Q: The target is a peptidase inhibitor family I36 protein from Pseudonocardiaceae, possibly one domain of it: MRKNVMRALTAAGTAIAAIGLSMTPADAATGWDRCPNTYFCLFSGANGQGTIAYFHVGSPNLAGQGIDNAATSFWNRTVDNAFSLCDGYNGLEPHLTSVFFGAKGNLDPSVDNRASSVVQGPFNCHY

The starting nanobody, numbered sequentially like the target, is: EVQLVESGGGVVQPGGSLRLSCVASRILILDLDLAWYRQTPGNQRDWLATILVNGKTFYADSVKGRFTVSRDNAKNTVYLQMNSLRPEDTALYYCRDGFRRYWGQGTLVTVSS

Predicted complex (target, then binder):
């Protein structure tokens, strides 16, 4: 199995729990504003639309957040962290992109809908 | 001591161009993803662009199509080519790797008629 190589990456167990809990009709539930301050957020749609997942430190398996092979946009609201999006589980190569703090936008088509894990740090996927 | 040093700022008219440089010392940029930021007084630093080790680039919507980031690993330098400058581009510009918690002095860009 191409994604069974283990690297010890700790996923924040609370990343999924907040999706939808703070939702109010339309105003609070739409777009980028769903990304909590101090978190790194991935969205399954462009421009902050679709399913949101958010992390302090990352995730070894984005299926646990319902966004595996589905991330399309991002907003890094952390103060000082960069994150690597990795095509494999558990931080496994290929390295798709690095998202620096403050960065907000859509993934390039060449890496869209591919991420399976998130690792803290830039250029930090492993083979 | 490792540093990223920005230069190339100056005063320019609206519609003008500038090229900023970010030179690394005591570390090689060939192993680093790097980003450009800018800051106006009283505001947070805004992310502008990222360049990856493999050369891929990403831009904030506010600068896409006007700014181009590039790297020259042999010169240990990252560049920000800024075209079609507007008064709102007036700011202190910084480059950053994703590991350091320090900001350099930056380089000031002033766009005014």

Every structure and outcome here reflects a computed view of the interface, not a lab result.

True or false: V53T/R101K is predicted to boost the binder's affinity.

A: False; predicted affinity drops sharply, and the starting design remains the reference, the best so far. Binder V53 in CDR2 rests against target F123, and R101 in CDR3 against target D80. With a more polar threonine and a lysine in their places, the binder cannot be placed reliably, so neither change can be singled out.

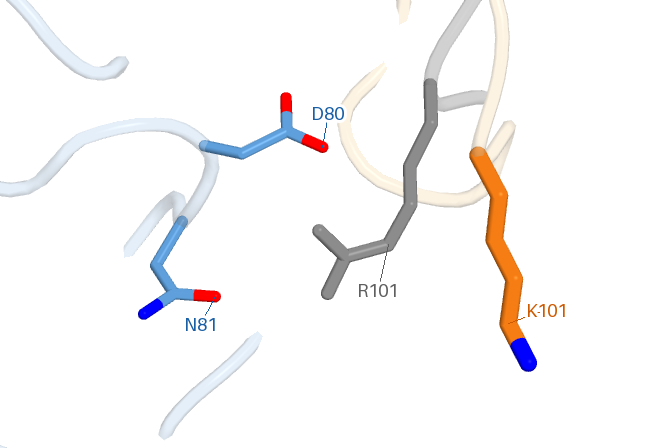
R101K beside target D80 and N81, with the old side chain gray, the new one orange and target residues blue. The close-ups each come from a single predicted structure, whose polar contacts are dashed; the text counts only contacts that most of the models share.

Q: Is L32S/F58L a favourable change for predicted binding?

A: Yes, favourable, and it becomes the reference. Binder F58 in CDR2 only grazes target T97 and D108, whereas leucine settles against target F74, suggesting that a smaller hydrophobic side chain fits better. Position 32 in CDR1 has no consistent contact either way, though an indirect contribution is possible.

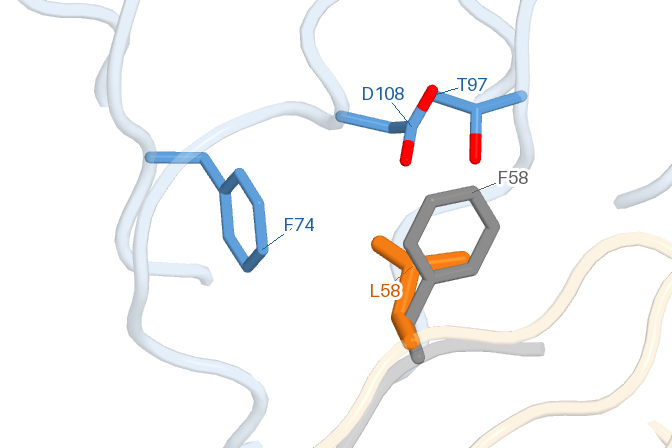
F58L with target F74, T97 and D108.

Q: What is the computed verdict on R96G/D97P: a help, a hindrance or neither?

A: A major hindrance. Binder R96 in CDR3 forms a salt bridge with target D80 and lies against target F101; glycine does neither. Position 97 hardly reaches the target before or after, but proline may distort the loop. Several other contacts disappear, and a new salt bridge from binder K56 to target D108 evidently cannot compensate.

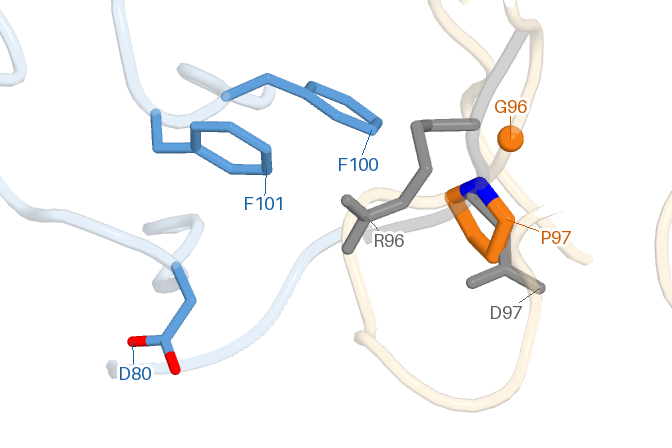
R96G/D97P with target D80, F100 and F101.

Q: By your best estimate, does L52N/R101Y strengthen, weaken or preserve binding?

A: Weakens it, by this estimate. Binder L52 in CDR2 covers target T97 and S98, while asparagine meets target H95 instead. Tyrosine at 101 gives up arginine's salt bridge to target D80. Losing either the hydrophobic cover or the charge pair could account for the decline.

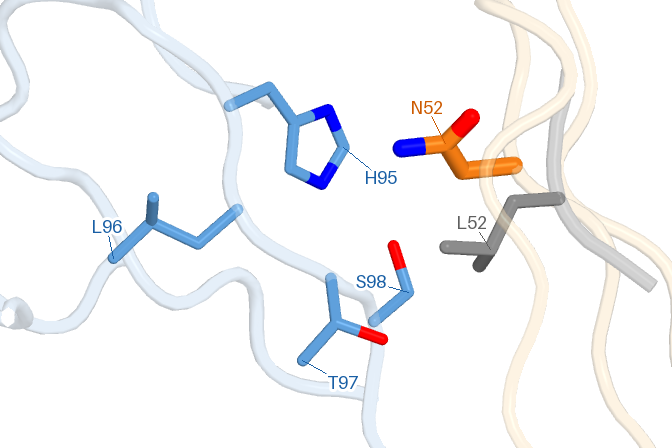
L52N with target H95, L96, T97 and S98.

Q: Tag the prediction for D33S/L58Y: better, worse or tie.

A: Worse, by a wide margin, with no dependable bound arrangement. In the reference, binder D33 in CDR1 touches target F100 and hydrogen-bonds to target S98 and the F123 backbone. Serine may be too short to do this, or tyrosine too bulky for leucine's place beside target F74.

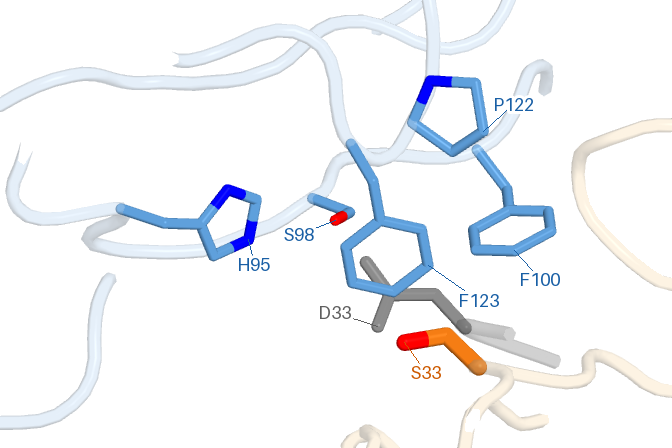
D33S with target H95, S98, F100, P122 and F123.

Q: True or false: D97S/G98D should raise the modelled affinity.

A: False; modelled affinity falls steeply. Binder G98 sits lightly against target A82, F100 and P122. Aspartate makes firmer contact with that proline but brings a charge into nonpolar surroundings, a plausible cost. Position 97 still only brushes target F100, and binder D33 loses its bond to the target F123 backbone.

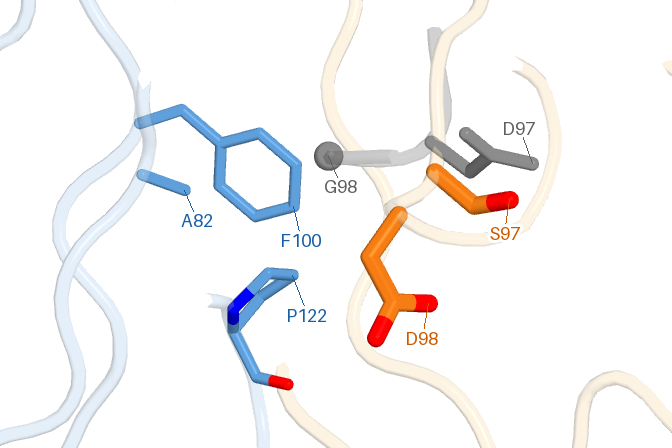
D97S/G98D with target A82, F100 and P122.

Q: Is F99V/R101F expected to favour binding?

A: No, it is predicted to be very unfavourable. Binder F99 leans on target P122, and R101 pairs with target D80. The changes shrink the first side chain and remove the second's charge. Either could matter, but the complex is too uncertain to show new contacts.

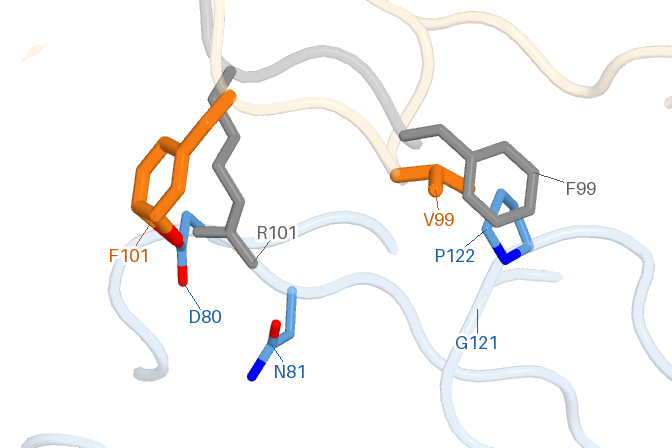
F99V/R101F with target D80, N81, G121 and P122.

Q: Does L52Y/K56Y help predicted binding, hinder it or do neither?

A: It helps, and both CDR2 tyrosines join the reference. Binder Y52 replaces leucine's packing with a hydrogen bond to the target S98 backbone. Where K56 bonds to target S110, Y56 bonds to the target N106 backbone and lies along the loop at L107, D108 and P109. Tyrosine seems suited to this, offering a broad ring and a hydroxyl.

Binder N54 also gains a bond to target D108, while W47 and L58 reach target K104 and G105, respectively. Together, the gains apparently outweigh losing both of binder D33's hydrogen bonds and V53's contact with target F123.

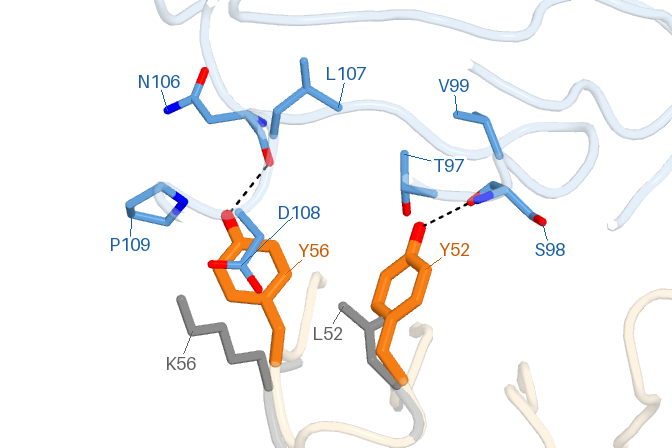
L52Y/K56Y, with the old binder laid onto the new pose, beside target T97 to V99 and N106 to P109.

Q: Would you expect Y56F/L58F to strengthen, weaken or preserve binding?

A: Weaken it greatly, according to the prediction, which finds no trustworthy placement. Phenylalanine at binder 56 lacks the hydroxyl for bonding to target N106. At 58 it restores a ring where leucine fits against target F74 and G105. The pair does not isolate the hydroxyl's worth.

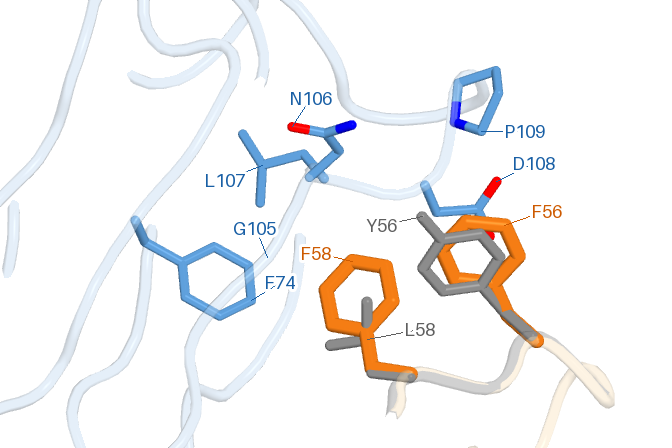
Y56F/L58F laid onto the earlier design's pose, with target F74 and G105 to P109.

Q: Is L58F/D97S computed to be better, worse or a tie?

A: Far worse, again without a reliable pose. Binder D97 scarcely meets target F100, so crowding where L58 meets target F74 and G105 is a tempting explanation. However, D97S also appears in an earlier design that fares badly, and it could affect CDR3's shape.

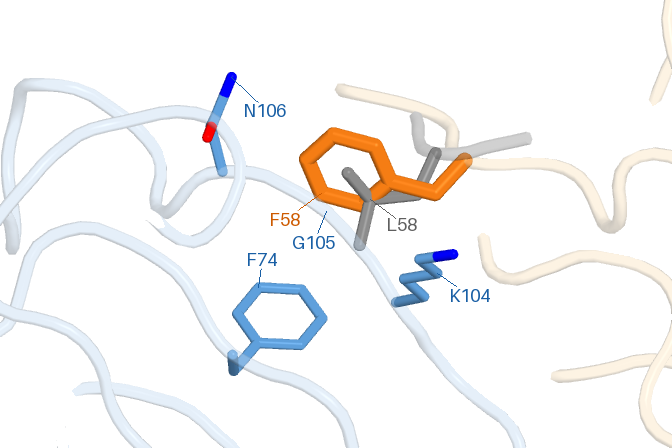
L58F with target F74, K104, G105 and N106.

Q: True or false: L34M/Y56R increases predicted affinity.

A: False; predicted affinity goes down a long way. Arginine makes a salt bridge with target D108 but lacks tyrosine's backbone bond and wider packing along that loop. Binder N54 loses its bond to target D108, and binder W47 and D61 lose target K104. Position 34 in CDR1 stays marginal beside target F100. A charge pair seems a poor substitute for the ring's fit.

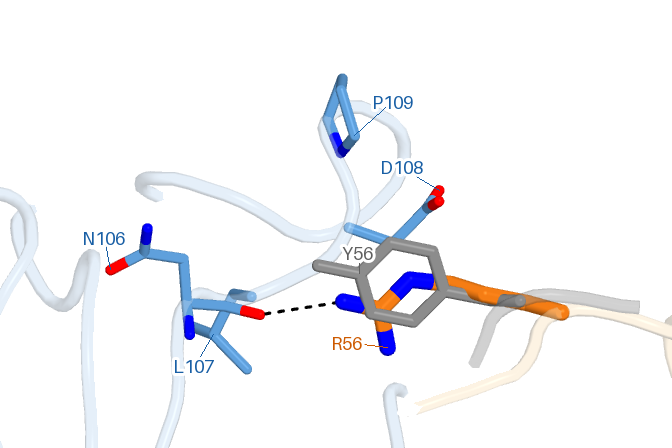
Y56R with target N106, L107, D108 and P109.

Q: Could you say whether D97N/F99I is favourable for modelled binding?

A: It is neutral in the prediction, so the reference stays. Asparagine at binder 97 skims target F100 as aspartate does. F99 touches target F123 in this reference, whereas isoleucine finds no lasting partner, and binder Y56 slips off target P109. The ring at 99 therefore looks dispensable here.

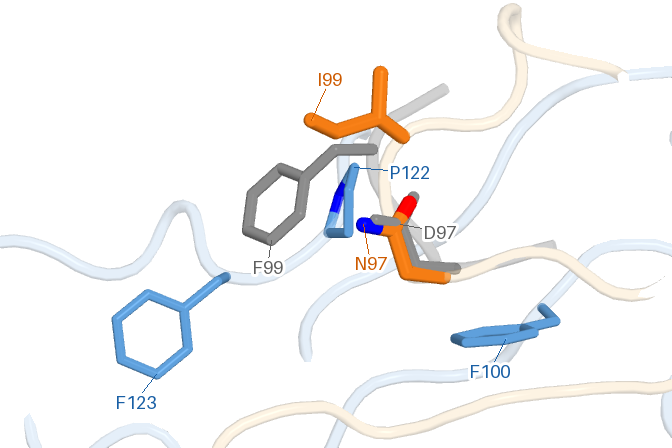
D97N/F99I with target F100, P122 and F123.

Q: What is your verdict on L58F/G98P: help, hindrance or neither?

A: A large predicted hindrance, leaving the binder's position unresolved. Phenylalanine again replaces the leucine beside target F74 and G105, while proline constrains the backbone where glycine lies near target F100 and P122. Every design with L58F so far fares badly, though always with a second change.

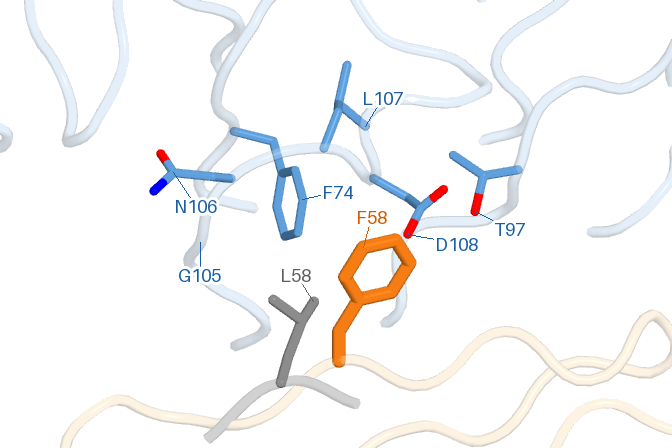
L58F with target F74, T97 and G105 to D108.

Q: What is your estimate for Y56V/Y59F: stronger, weaker or preserved binding?

A: Much weaker, as modelled. Valine keeps only target D108 among tyrosine's partners, probably being too short to span the loop. Binder 59 loses its faint contact with target K104, and binder D61 its salt bridge to that lysine. Binder R96 regains its salt bridge with target D80, without rescuing the design.

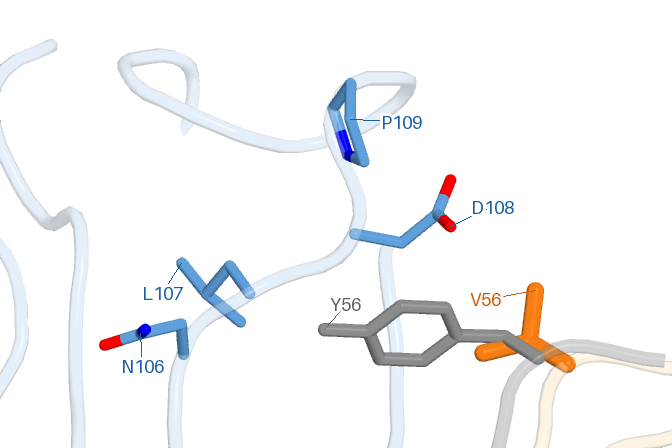
Y56V with target N106, L107, D108 and P109.

Q: Which tag fits the prediction for Y52L/Y56R: better, worse or tie?

A: Worse. Leucine returns to target T97 and S98 in place of tyrosine's backbone bond, and arginine bonds to target S110 like the original lysine. Binder D33 and V53 recover their earlier contacts, while those gained around target K104 to P109 fade. This suggests two ways of sitting on the target, with the one using both tyrosines preferred.

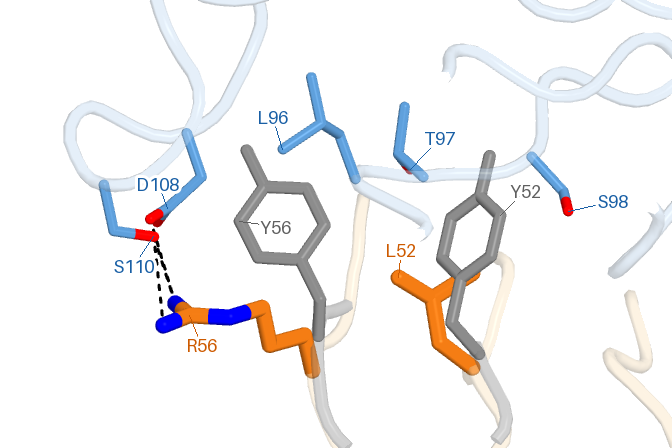
Y52L/Y56R, with the old binder laid onto the new pose, beside target L96, T97, S98, D108 and S110.

Q: True or false: Y56M/F99M is expected to boost affinity.

A: False; expected affinity is far lower. Methionine at binder 56 touches only target D108, and the neighbouring contacts with target K104 go. At 99, methionine meets target P122 instead of F123. Since 99 tolerates isoleucine in this reference, losing tyrosine's flat ring and backbone bond is the likelier cause.

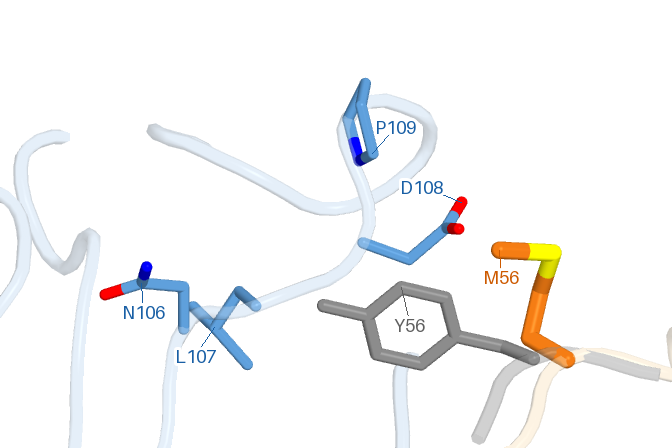
Y56M with target N106, L107, D108 and P109.

Q: Does N54D/Y56D look favourable for binding?

A: No, the prediction is strongly unfavourable and yields no credible complex. Binder N54 and Y56 both contact target D108 in the reference. Two aspartates would put negative charges beside that acidic residue, so repulsion may compound the loss of the ring.

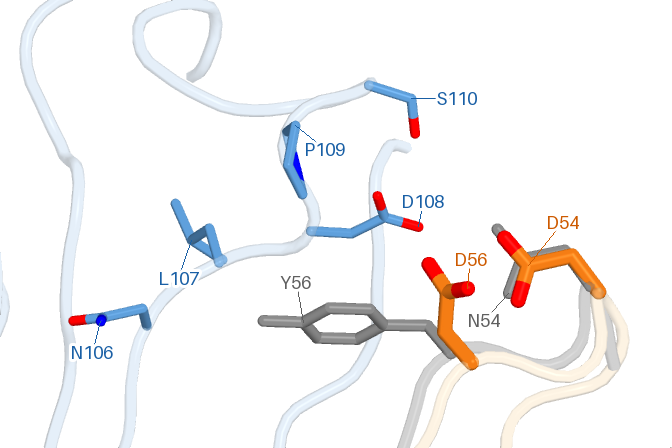
N54D/Y56D laid onto the earlier design's pose, with target N106 to S110.

Q: Is N54S/G98A a help, a hindrance or neither for computed binding?

A: A help, and it becomes the reference. Serine at binder 54 keeps the hydrogen bond to target D108. Alanine at 98 presses against target F100, which glycine hardly reaches, perhaps filling a small hydrophobic gap. Binder R96 recovers its salt bridge with target D80, and F99 trades target F123 for A82 and G121. The credit belongs to the pair.

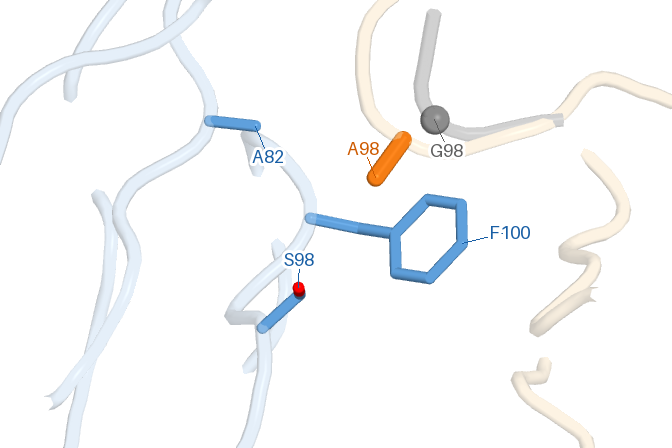
G98A with target A82, S98 and F100.

Q: Do you estimate that L58V/F99Y strengthens, weakens or preserves binding?

A: Preserves it, by this estimate, and the reference is unchanged. Valine at binder 58 keeps target F74 but not G105. Tyrosine at 99 keeps target P122, exchanging A82, S98 and G121 for F123, while binder A98 also reaches that proline. Both positions appear to accept these related side chains.

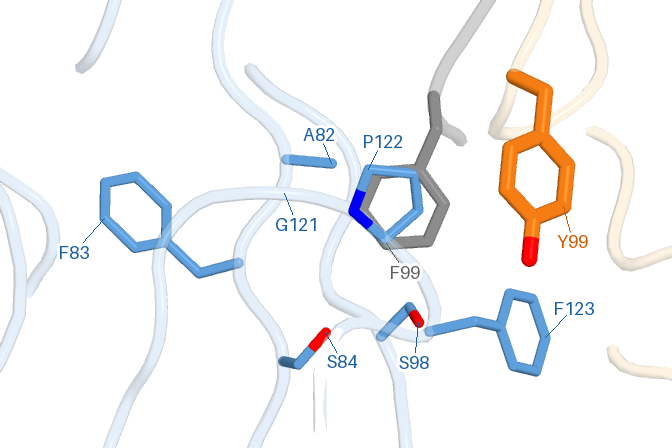
F99Y with target A82, F83, S84, S98 and G121 to F123.

Q: Which design is best overall?

A: The one carrying L32S/L52Y/N54S/K56Y/F58L/G98A. Its interface is modelled with confidence, and it is predicted to bind far better than the start: EVQLVESGGGVVQPGGSLRLSCVASRILILDSDLAWYRQTPGNQRDWLATIYVSGYTLYADSVKGRFTVSRDNAKNTVYLQMNSLRPEDTALYYCRDAFRRYWGQGTLVTVSS

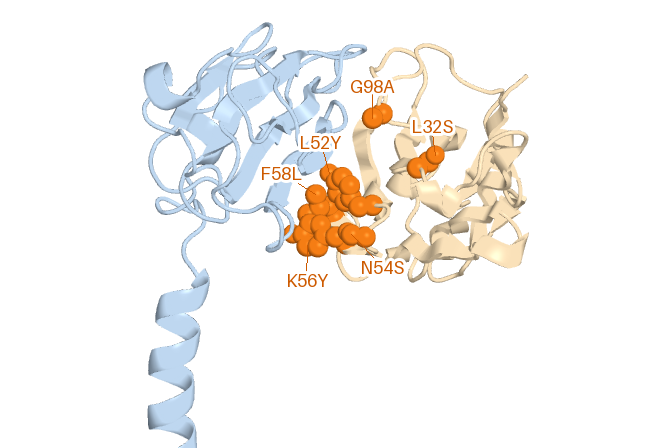
The whole final complex, with the target pale blue, the binder pale orange and side chains that differ from the start as orange spheres.

Q: What does this target want from a binder?

A: The predictions favour enclosing target F100 with binder D33, A35, T50 and a small A98, and target F101 with R96 and the framework aromatics Y37 and W103. Binder Y37 also bonds to the target F101 backbone, R96 supplies a positive charge for target D80, and framework W47 covers target G102 to K104. Several of these positions are never varied, so their case rests on contacts alone.

In CDR2, the predictions favour tyrosines at 52 and 56 that bond to the target's backbone, a neutral hydrogen-bonding residue at 54 for target D108, and leucine or valine at 58 against target F74. Binder 99 is more permissive.

Because the changes come in pairs, the cautions are inferences: avoid replacing binder Y56 or R96, putting a ring at 58, adding negative charge near target D108 or at binder 98, and introducing proline at binder 97 or 98.